Substitutions in a minibinder against a heme oxygenase

The target is a biliverdin-producing heme oxygenase from Myxococcia: MQRLSRTLIHLNVVTREHHAAADAPWLDLMGATVSQRAYTAHLIKMYGFEAPLESAFHYTPGLAALVDLRARMRAGLIVQDLMRLGLGPARIAQLKQHFVTFSAPAEALGWMYVAERSTLLHGAIRRHLAQRIPDIAAASAYLSAYDGVVAARWSDLGNALDTIAQVPSVKRQLLRAAHQGFLALCEWYRDGVALRSVGT

The starting design is an 82-residue minibinder: DDDDEEFDPKDLELVLEAFEAAKNNDLDKFLELLQELLENFSEEFVYFFASYIDRYAEQGNDDKEELIKFFRYQLRIFRRDR

This is the structural model for those sequences.
């Protein structure tokens, strides 16, 4: 019997101050005038955030015992999509990345919650783009990554979070990490100068 | 959206009560009400709703008509994923 994770709901409540800023670039893709250029720019941002994050998860001792890291790898799908959108491998290799490391699974899981939150919107965004941008479905592998399994991925994350949150000091570390992950993501979104100056 | 989905009036009551619990930072009550919504809605919908109801509560938005419109919009988004 599936039950909502108390820790996931708690994370949602205590991080709510960040949600508008974290969601705005995703919701902008739901606009009536969305363009392939806007979608590509957003994928570049998500690649720079998610690719180094996946590496950091891989190198976090103990994390793989709590969640299936392989099942949550999406950065390679962003690369596929960017290539379909016209970026060559050399250009992708030059994209700016937000590098991070974690000292413990609780810290990593807090950032995982931040990165995974948008997957709740991915299906709706994919359908919206498909109606407005010719042939965009061929470059929608990232948005399709959790098709049919979003609930399972969130339930598995929730189980891992509920397990580690039983220790109050670890729960505080988790909550602090989620706050820091949102701050990093929102600052990353505001780093438009790096995108403009790259390759100029 | 003016083309409303019909839904159980009890679910609307749960949505409004969950909004008040979020405004009051009452995590236990909020979780309880979200669990009751699972009787009629998917986990995807309930997590998505929870993600955005706190946004309205944090902004000081007390317009329950806007919350109801948002709930109906969310229902349309997730209707096909059942």
């Amino acid at each position: 019997m599936q039950r909502l994770s108390r820790t996931l709901i708690h994370l949602n409540v205590v991080t709510r101050e960040h949600h508008a800023a974290a969601d705005a670039p995703w919701l902008d893709l739901m606009g009536a005038t969305v363009s392939q250029r806007a979608y590509t720019a957003h994928l570049i941002k998500m690649y720079g955030f998610e690719a180094p994050l996946e590496s950091a998860f891989h190198y976090t001792p103990g994390l793989a015992a709590l969640v299936d890291l392989r099942a949550r790898m999406r950065a390679g799908l962003i690369v596929q999509d960017l290539m379909r959108l016209g970026l060559g491998p050399a250009r992708i290799a030059q994209l700016k990345q937000h590098f991070v490391t974690f000292s413990a699974p609780a810290e990593a899981l807090g950032w995982m919650y931040v990165a995974e939150r948008s997957t709740l919107l991915h299906g709706a965004i994919r359908r919206h783009l498909a109606q407005r941008i010719p042939d965009i479905a061929a470059a929608s592998a990232y948005l399709s990554a959790y098709d049919g399994v979003v609930a399972a991925r969130w339930s598995d994350l929730g189980n891992a979070l509920d397990t580690i949150a039983q220790v109050p000091s670890v729960k505080r570390q988790l909550l602090r990490a989620a706050h820091q992950g949102f701050l990093a993501l929102c600052e990353w979104y505001r780093d438009g100068v790096a995108l403009r100056s790259v390759g100029t | 959206d003016d083309d409303d989905e019909e839904f159980d009036p009890k679910d609307l009551e749960l949505v409004l009560e969950a909004f008040e619990a979020a405004k009051n930072n009452d995590l236990d009550k909020f979780l309880e009400l979200l669990q009751e919504l699972l009787e009629n809605f998917s986990e995807e919908f309930v997590y998505f709703f929870a993600s955005y109801i706190d946004r309205y509560a944090e902004q000081g938005n007390d317009d329950k008509e806007e919350l109801i419109k948002f709930f109906r919009y969310q229902l349309r988004i997730f209707r096909r994923d059942r």

The site is mostly helical. It takes in the target's N-terminal stretch from Q2 to M30, along with R117 to R127 and V150 to W154. The binder meets it mainly with its second and third helices, and also with its fourth. All structures and binding effects here are computed, so however plausible they seem, they remain predictions. Every substitution is in the binder, and each step is compared with the parent, the best design so far.

Q: What happens with D54Q, in the third helix?

A: Predicted binding is stronger. D54 hydrogen-bonds to target N12 and lies against V13 and R16. Glutamine gives up that bond but keeps the packing. Nearby, binder F48 reaches target D23 and R117, and binder S51 gains a side-chain hydrogen bond to target H19, so the benefit may come from how these neighbors settle. D54Q is carried forward.

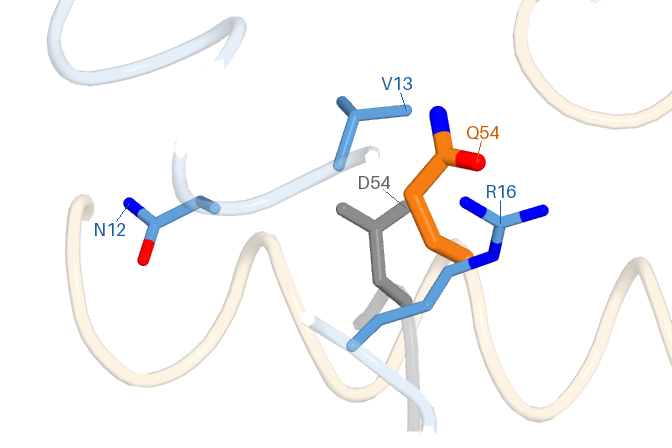
D54Q beside target N12, V13 and R16, with the old side chain gray, the new one orange and target residues blue. In every panel, a dashed line is a polar contact in that particular model; a bond that most other predictions lack is treated as absent in the text.

Q: What about F78L, in the fourth helix?

A: The design ranks far lower. F78 rests on target L121, whereas leucine only grazes L120 and A124. Both side chains are hydrophobic, but the larger ring is probably needed to reach this patch. F78 stays.

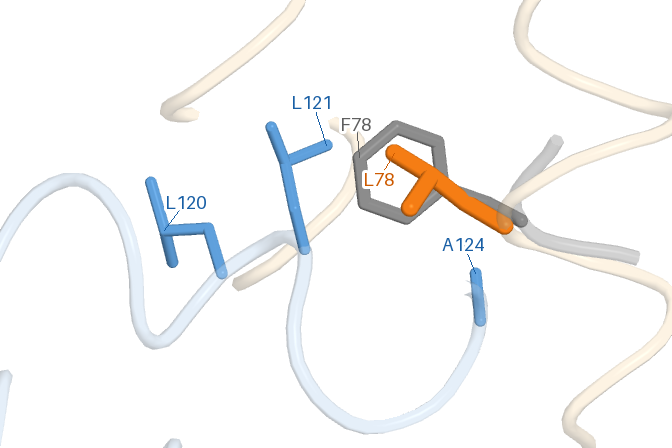
F78L with target L120, L121 and A124.

Q: How do L27A and L38F in the second helix fare together with E58D in the third?

A: Predicted binding is much weaker. In the parent, binder L27 covers target R6 and H10, L38 touches target L4, and E58 forms a salt bridge with target R16. The variant cannot be placed reliably on the target, so there are no new contacts to read. Shorter side chains at 27 and 58 or a bulkier one at 38 could each be responsible, and none is kept.

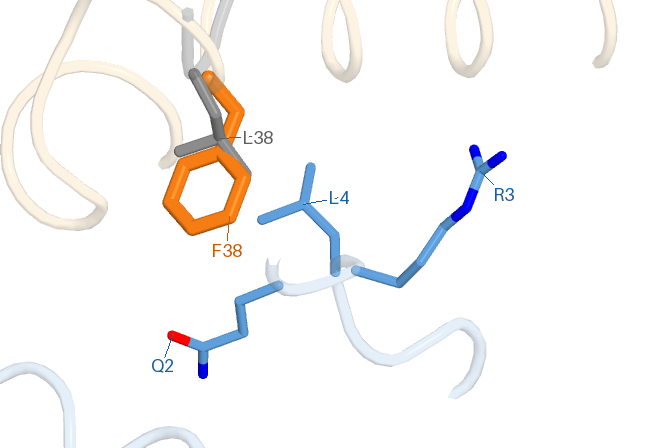
L38F with target Q2, R3 and L4.

Q: What does E43V do, in the third helix?

A: Predicted binding is greatly improved. The glutamate lies against target L4, while valine contacts Q2 and A151. Binder Q35 also gains a hydrogen bond to the backbone of target Q2, and binder L38 reaches target M1. A small nonpolar group plausibly suits this largely hydrophobic corner better than a carboxylate, which is costly to strip of water. E43V joins D54Q in the parent.

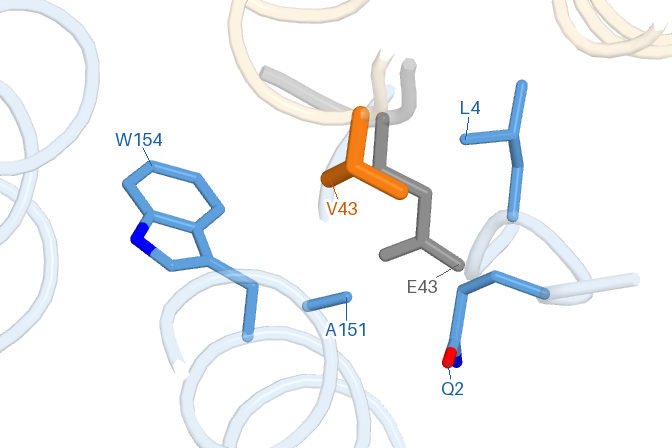
E43V with target Q2, L4, A151 and W154.

Q: Where does L38Y leave the design?

A: It ranks about the same. Leucine touches target M1, Q2 and L4, and tyrosine retains M1 and L4. There seems to be room for a ring beside the end of the target chain, but no reward for it. Leucine stays.

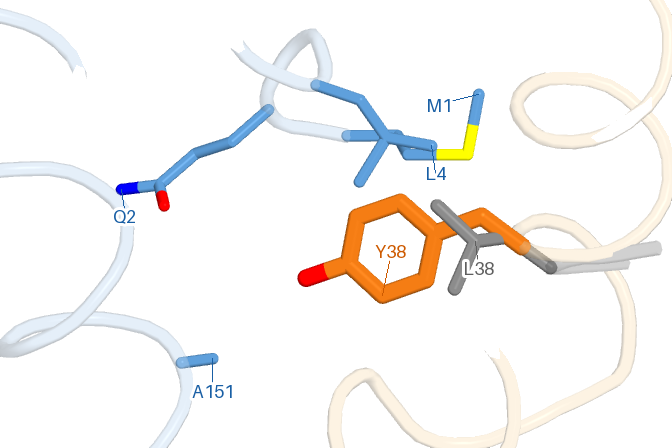
L38Y with target M1, Q2, L4 and A151.

Q: And Y52V, in the third helix?

A: Predicted binding is essentially unchanged. Y52 leans on target A20 and hydrogen-bonds to D23, while valine makes no lasting contact with the target. That bond apparently adds little, perhaps because water can replace it, although a new contact between binder D81 and target R127 may compensate. The parent keeps Y52.

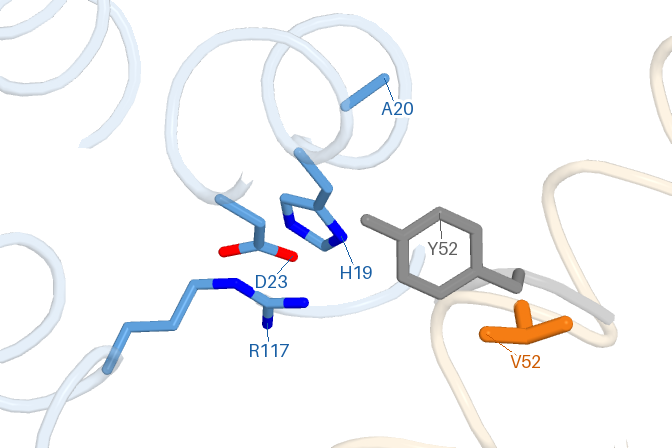
Y52V with target H19, A20, D23 and R117.

Q: What follows from Y47F, in the same helix?

A: The ranking hardly moves. Y47 sits among target L4, L8, I9, L120 and W154, and hydrogen-bonds to the backbone of S5 and, through its own backbone, to N12. Phenylalanine loses these bonds but preserves the packing, suggesting that filling the hydrophobic pocket is what matters. The parent is retained.

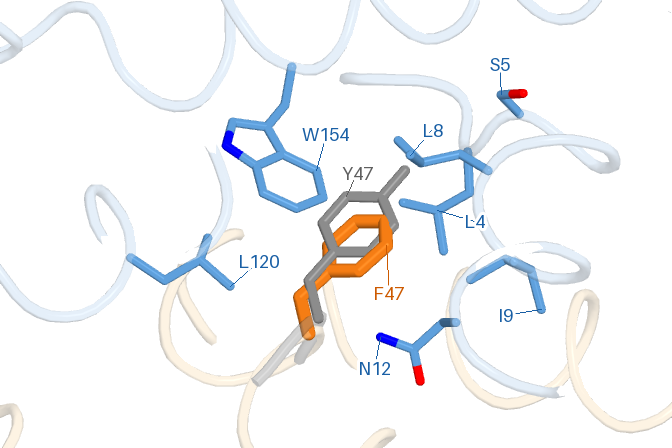
Y47F with target L4, S5, L8, I9, N12, L120 and W154.

Q: What comes of combining L31R, Q35N and F48Y?

A: Predicted binding stays about level. In the second helix, R31 keeps leucine's contacts with target L4, R6 and I9 and bonds to the L4 backbone, but brings its positive charge near target R3. N35 keeps glutamine's bond to the L4 backbone and loses the one to Q2. Y48 hydrogen-bonds to target D23 and still touches L121, but leaves R117 and L120. Gains and losses may cancel, and the set is dropped.

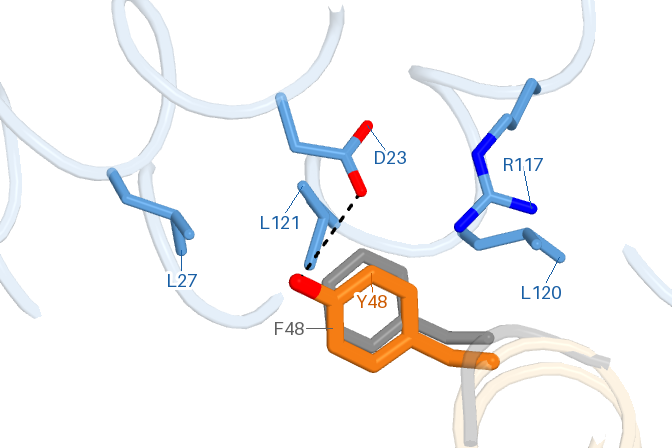
F48Y with target D23, L27, R117, L120 and L121.

Q: How does the design respond to A50Y, Y52H and I77V?

A: It ranks far worse. A50 only brushes target N12, whereas tyrosine presses against I9 and N12 and bonds to the I9 backbone. H52 loses tyrosine's bond to target D23, and V77 loosens isoleucine's contact with target M30. Binder Y47 also loses its hydrogen bonds. Since Y52V was tolerated, crowding at 50 or poorer packing at 77 seems likelier than the lost D23 bond, but neither is tested alone. The parent stands.

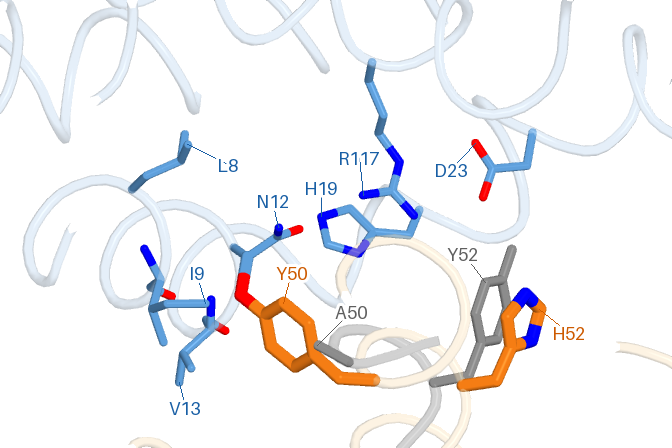
A50Y and Y52H with target L8, I9, N12, V13, H19, D23 and R117.

Q: What is the effect of S51L, in the third helix?

A: Predicted binding is sharply reduced. S51 hydrogen-bonds to target H19 and R117, and through its backbone to N12. Leucine loses these bonds and lies against N12 and W154 instead. A larger, nonpolar side chain probably cannot satisfy this polar cluster, so serine stays.

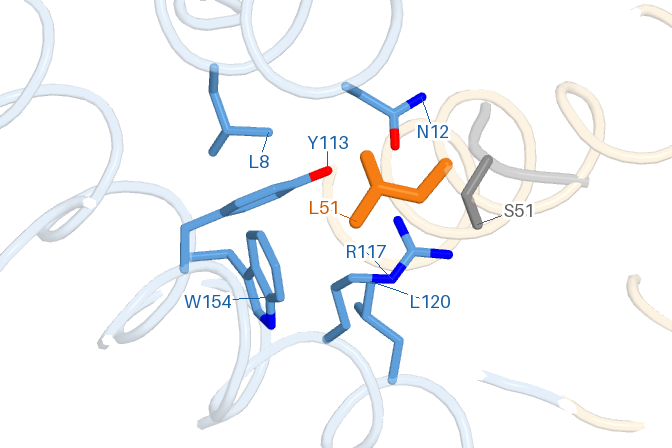
S51L with target L8, N12, Y113, R117, L120 and W154, the old binder laid onto the new pose.

Q: What does Q54N bring?

A: The design ranks about level with the parent. In this parent, Q54 rests on target V13. Asparagine does too, adding contact with R16 and restoring the N12 hydrogen bond seen with aspartate. As in the first step, that bond does not seem to decide the outcome. Q54 remains.

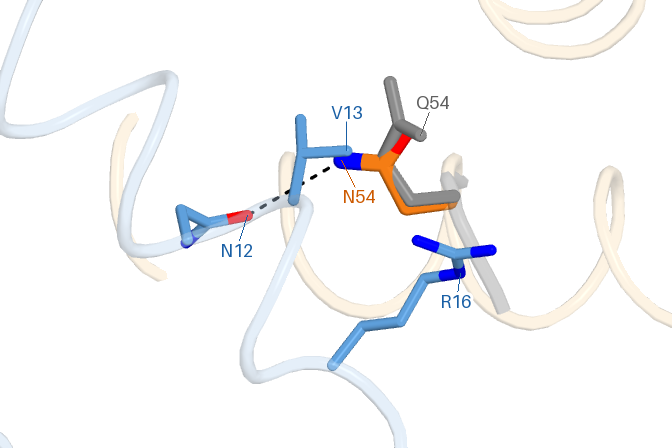
Q54N with target N12, V13 and R16.

Q: What happens when Q54E, R55F and Y73W come together?

A: There is no clear change in predicted binding. E54 extends glutamine's contact with target V13 to N12 and R16. F55, like the arginine before it, only skims target R16. In the fourth helix, W73 settles against target L27, which tyrosine scarcely reaches. The added contact brings no net benefit, and the substitutions are left behind.

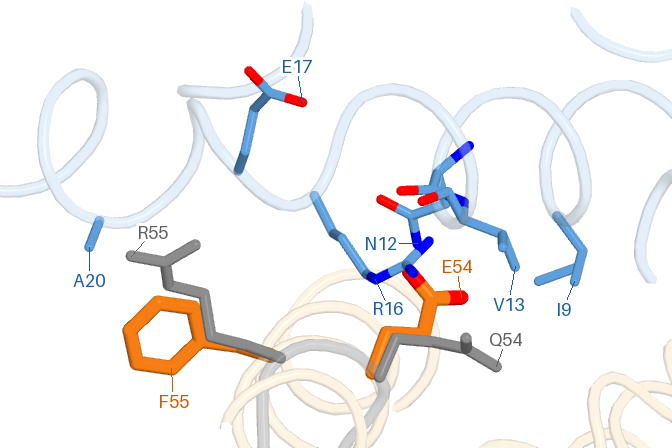
Q54E and R55F with target I9, N12, V13, R16, E17 and A20.

Q: How does S51N fare?

A: Predicted binding is far weaker. Asparagine hydrogen-bonds to target N12 and H19 but loses serine's bond to R117, and binder F48 slips off target L120. Polarity alone is evidently insufficient, which suggests that serine's small size matters too. S51 is kept.

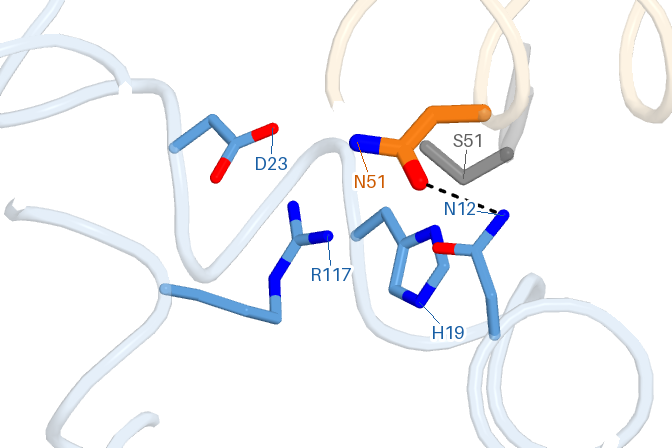
S51N with target N12, H19, D23 and R117.

Q: What about Q35D, F48M and S51T together?

A: The variant ranks much lower. D35 trades glutamine's bond to the target Q2 backbone for a salt bridge with R3. M48 keeps phenylalanine's contacts with target L120 and L121 but loses D23 and R117. T51 bonds to target N12 and R117, though no longer to H19. The result fits a need for serine at 51, but the other substitutions may share the blame. None is adopted.

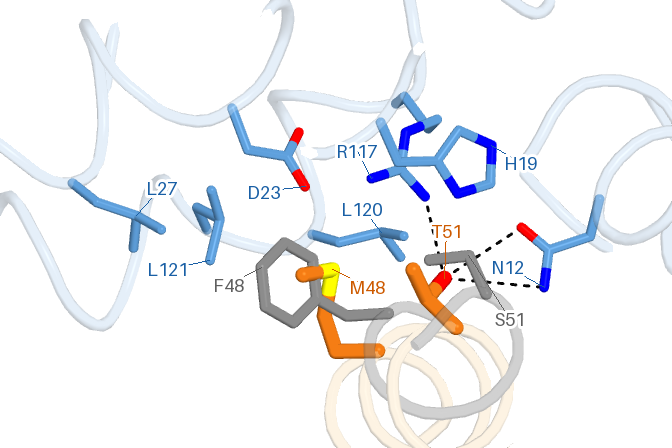
S51T and F48M with target N12, H19, D23, L27, R117, L120 and L121.

Q: What comes of Q35N, Y47L and R55Q?

A: Predicted binding is improved. N35 again bonds to the backbone of target L4 but not Q2. L47 gives up tyrosine's hydrogen bonds and its contact with target I9, yet still nestles among L4, L8, L120 and W154. Q55 touches the target only lightly, as arginine does, and removes a positive charge near target R16. Less repulsion or a better fit in the pocket could help, but the contacts do not single out a cause. All three are carried forward.

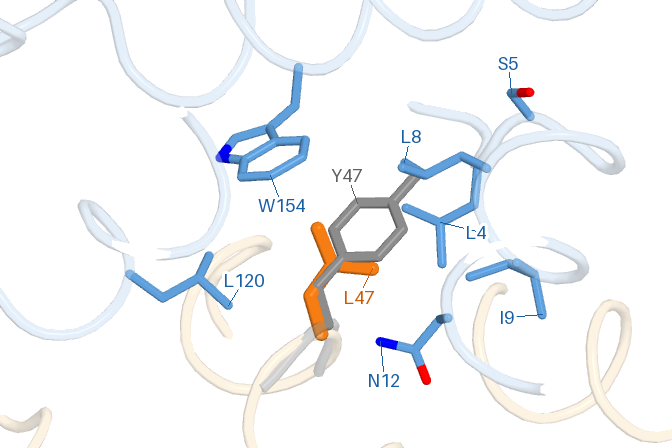
Y47L with target L4, S5, L8, I9, N12, L120 and W154.

The best design overall carries Q35N, E43V, Y47L, D54Q and R55Q. It ranks far higher than the start, and its interface is predicted with confidence: DDDDEEFDPKDLELVLEAFEAAKNNDLDKFLELLNELLENFSVEFVLFFASYIQQYAEQGNDDKEELIKFFRYQLRIFRRDR

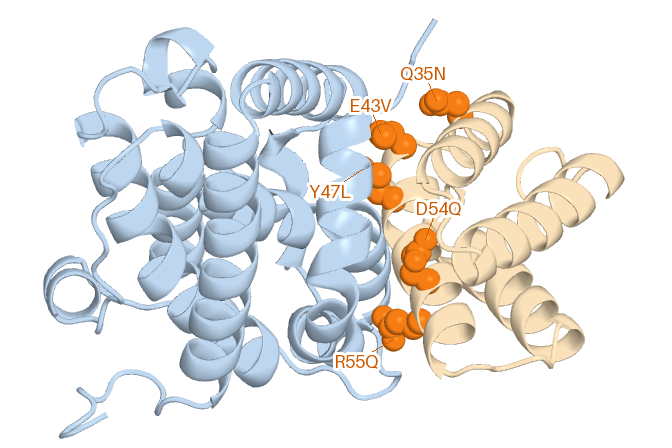
The final complex, with the target pale blue, the binder pale orange and side chains that differ from the start as orange spheres.

For this target, the predictions favor hydrophobic packing around a small polar center. Binder L27, F30, L31, L34 and L38 cover the target's N-terminal stretch. Position 43 does better with valine than glutamate, and position 47 fills its hydrophobic pocket with either leucine or a ring. F48 and F78 lie against target L121, and shrinking F78 to leucine is costly. At the center, the predictions favor serine at 51, bonded to target H19 and R117.

In the final model, binder D28, E58 and D81 pair with target R6, R16 and R127, though these salt bridges are not tested singly. Positions 38 and 52 tolerate some change, and either glutamine or asparagine serves at 54. The predictions argue against enlarging S51, returning glutamate to 43, or assuming that an extra hydrogen bond makes a better design.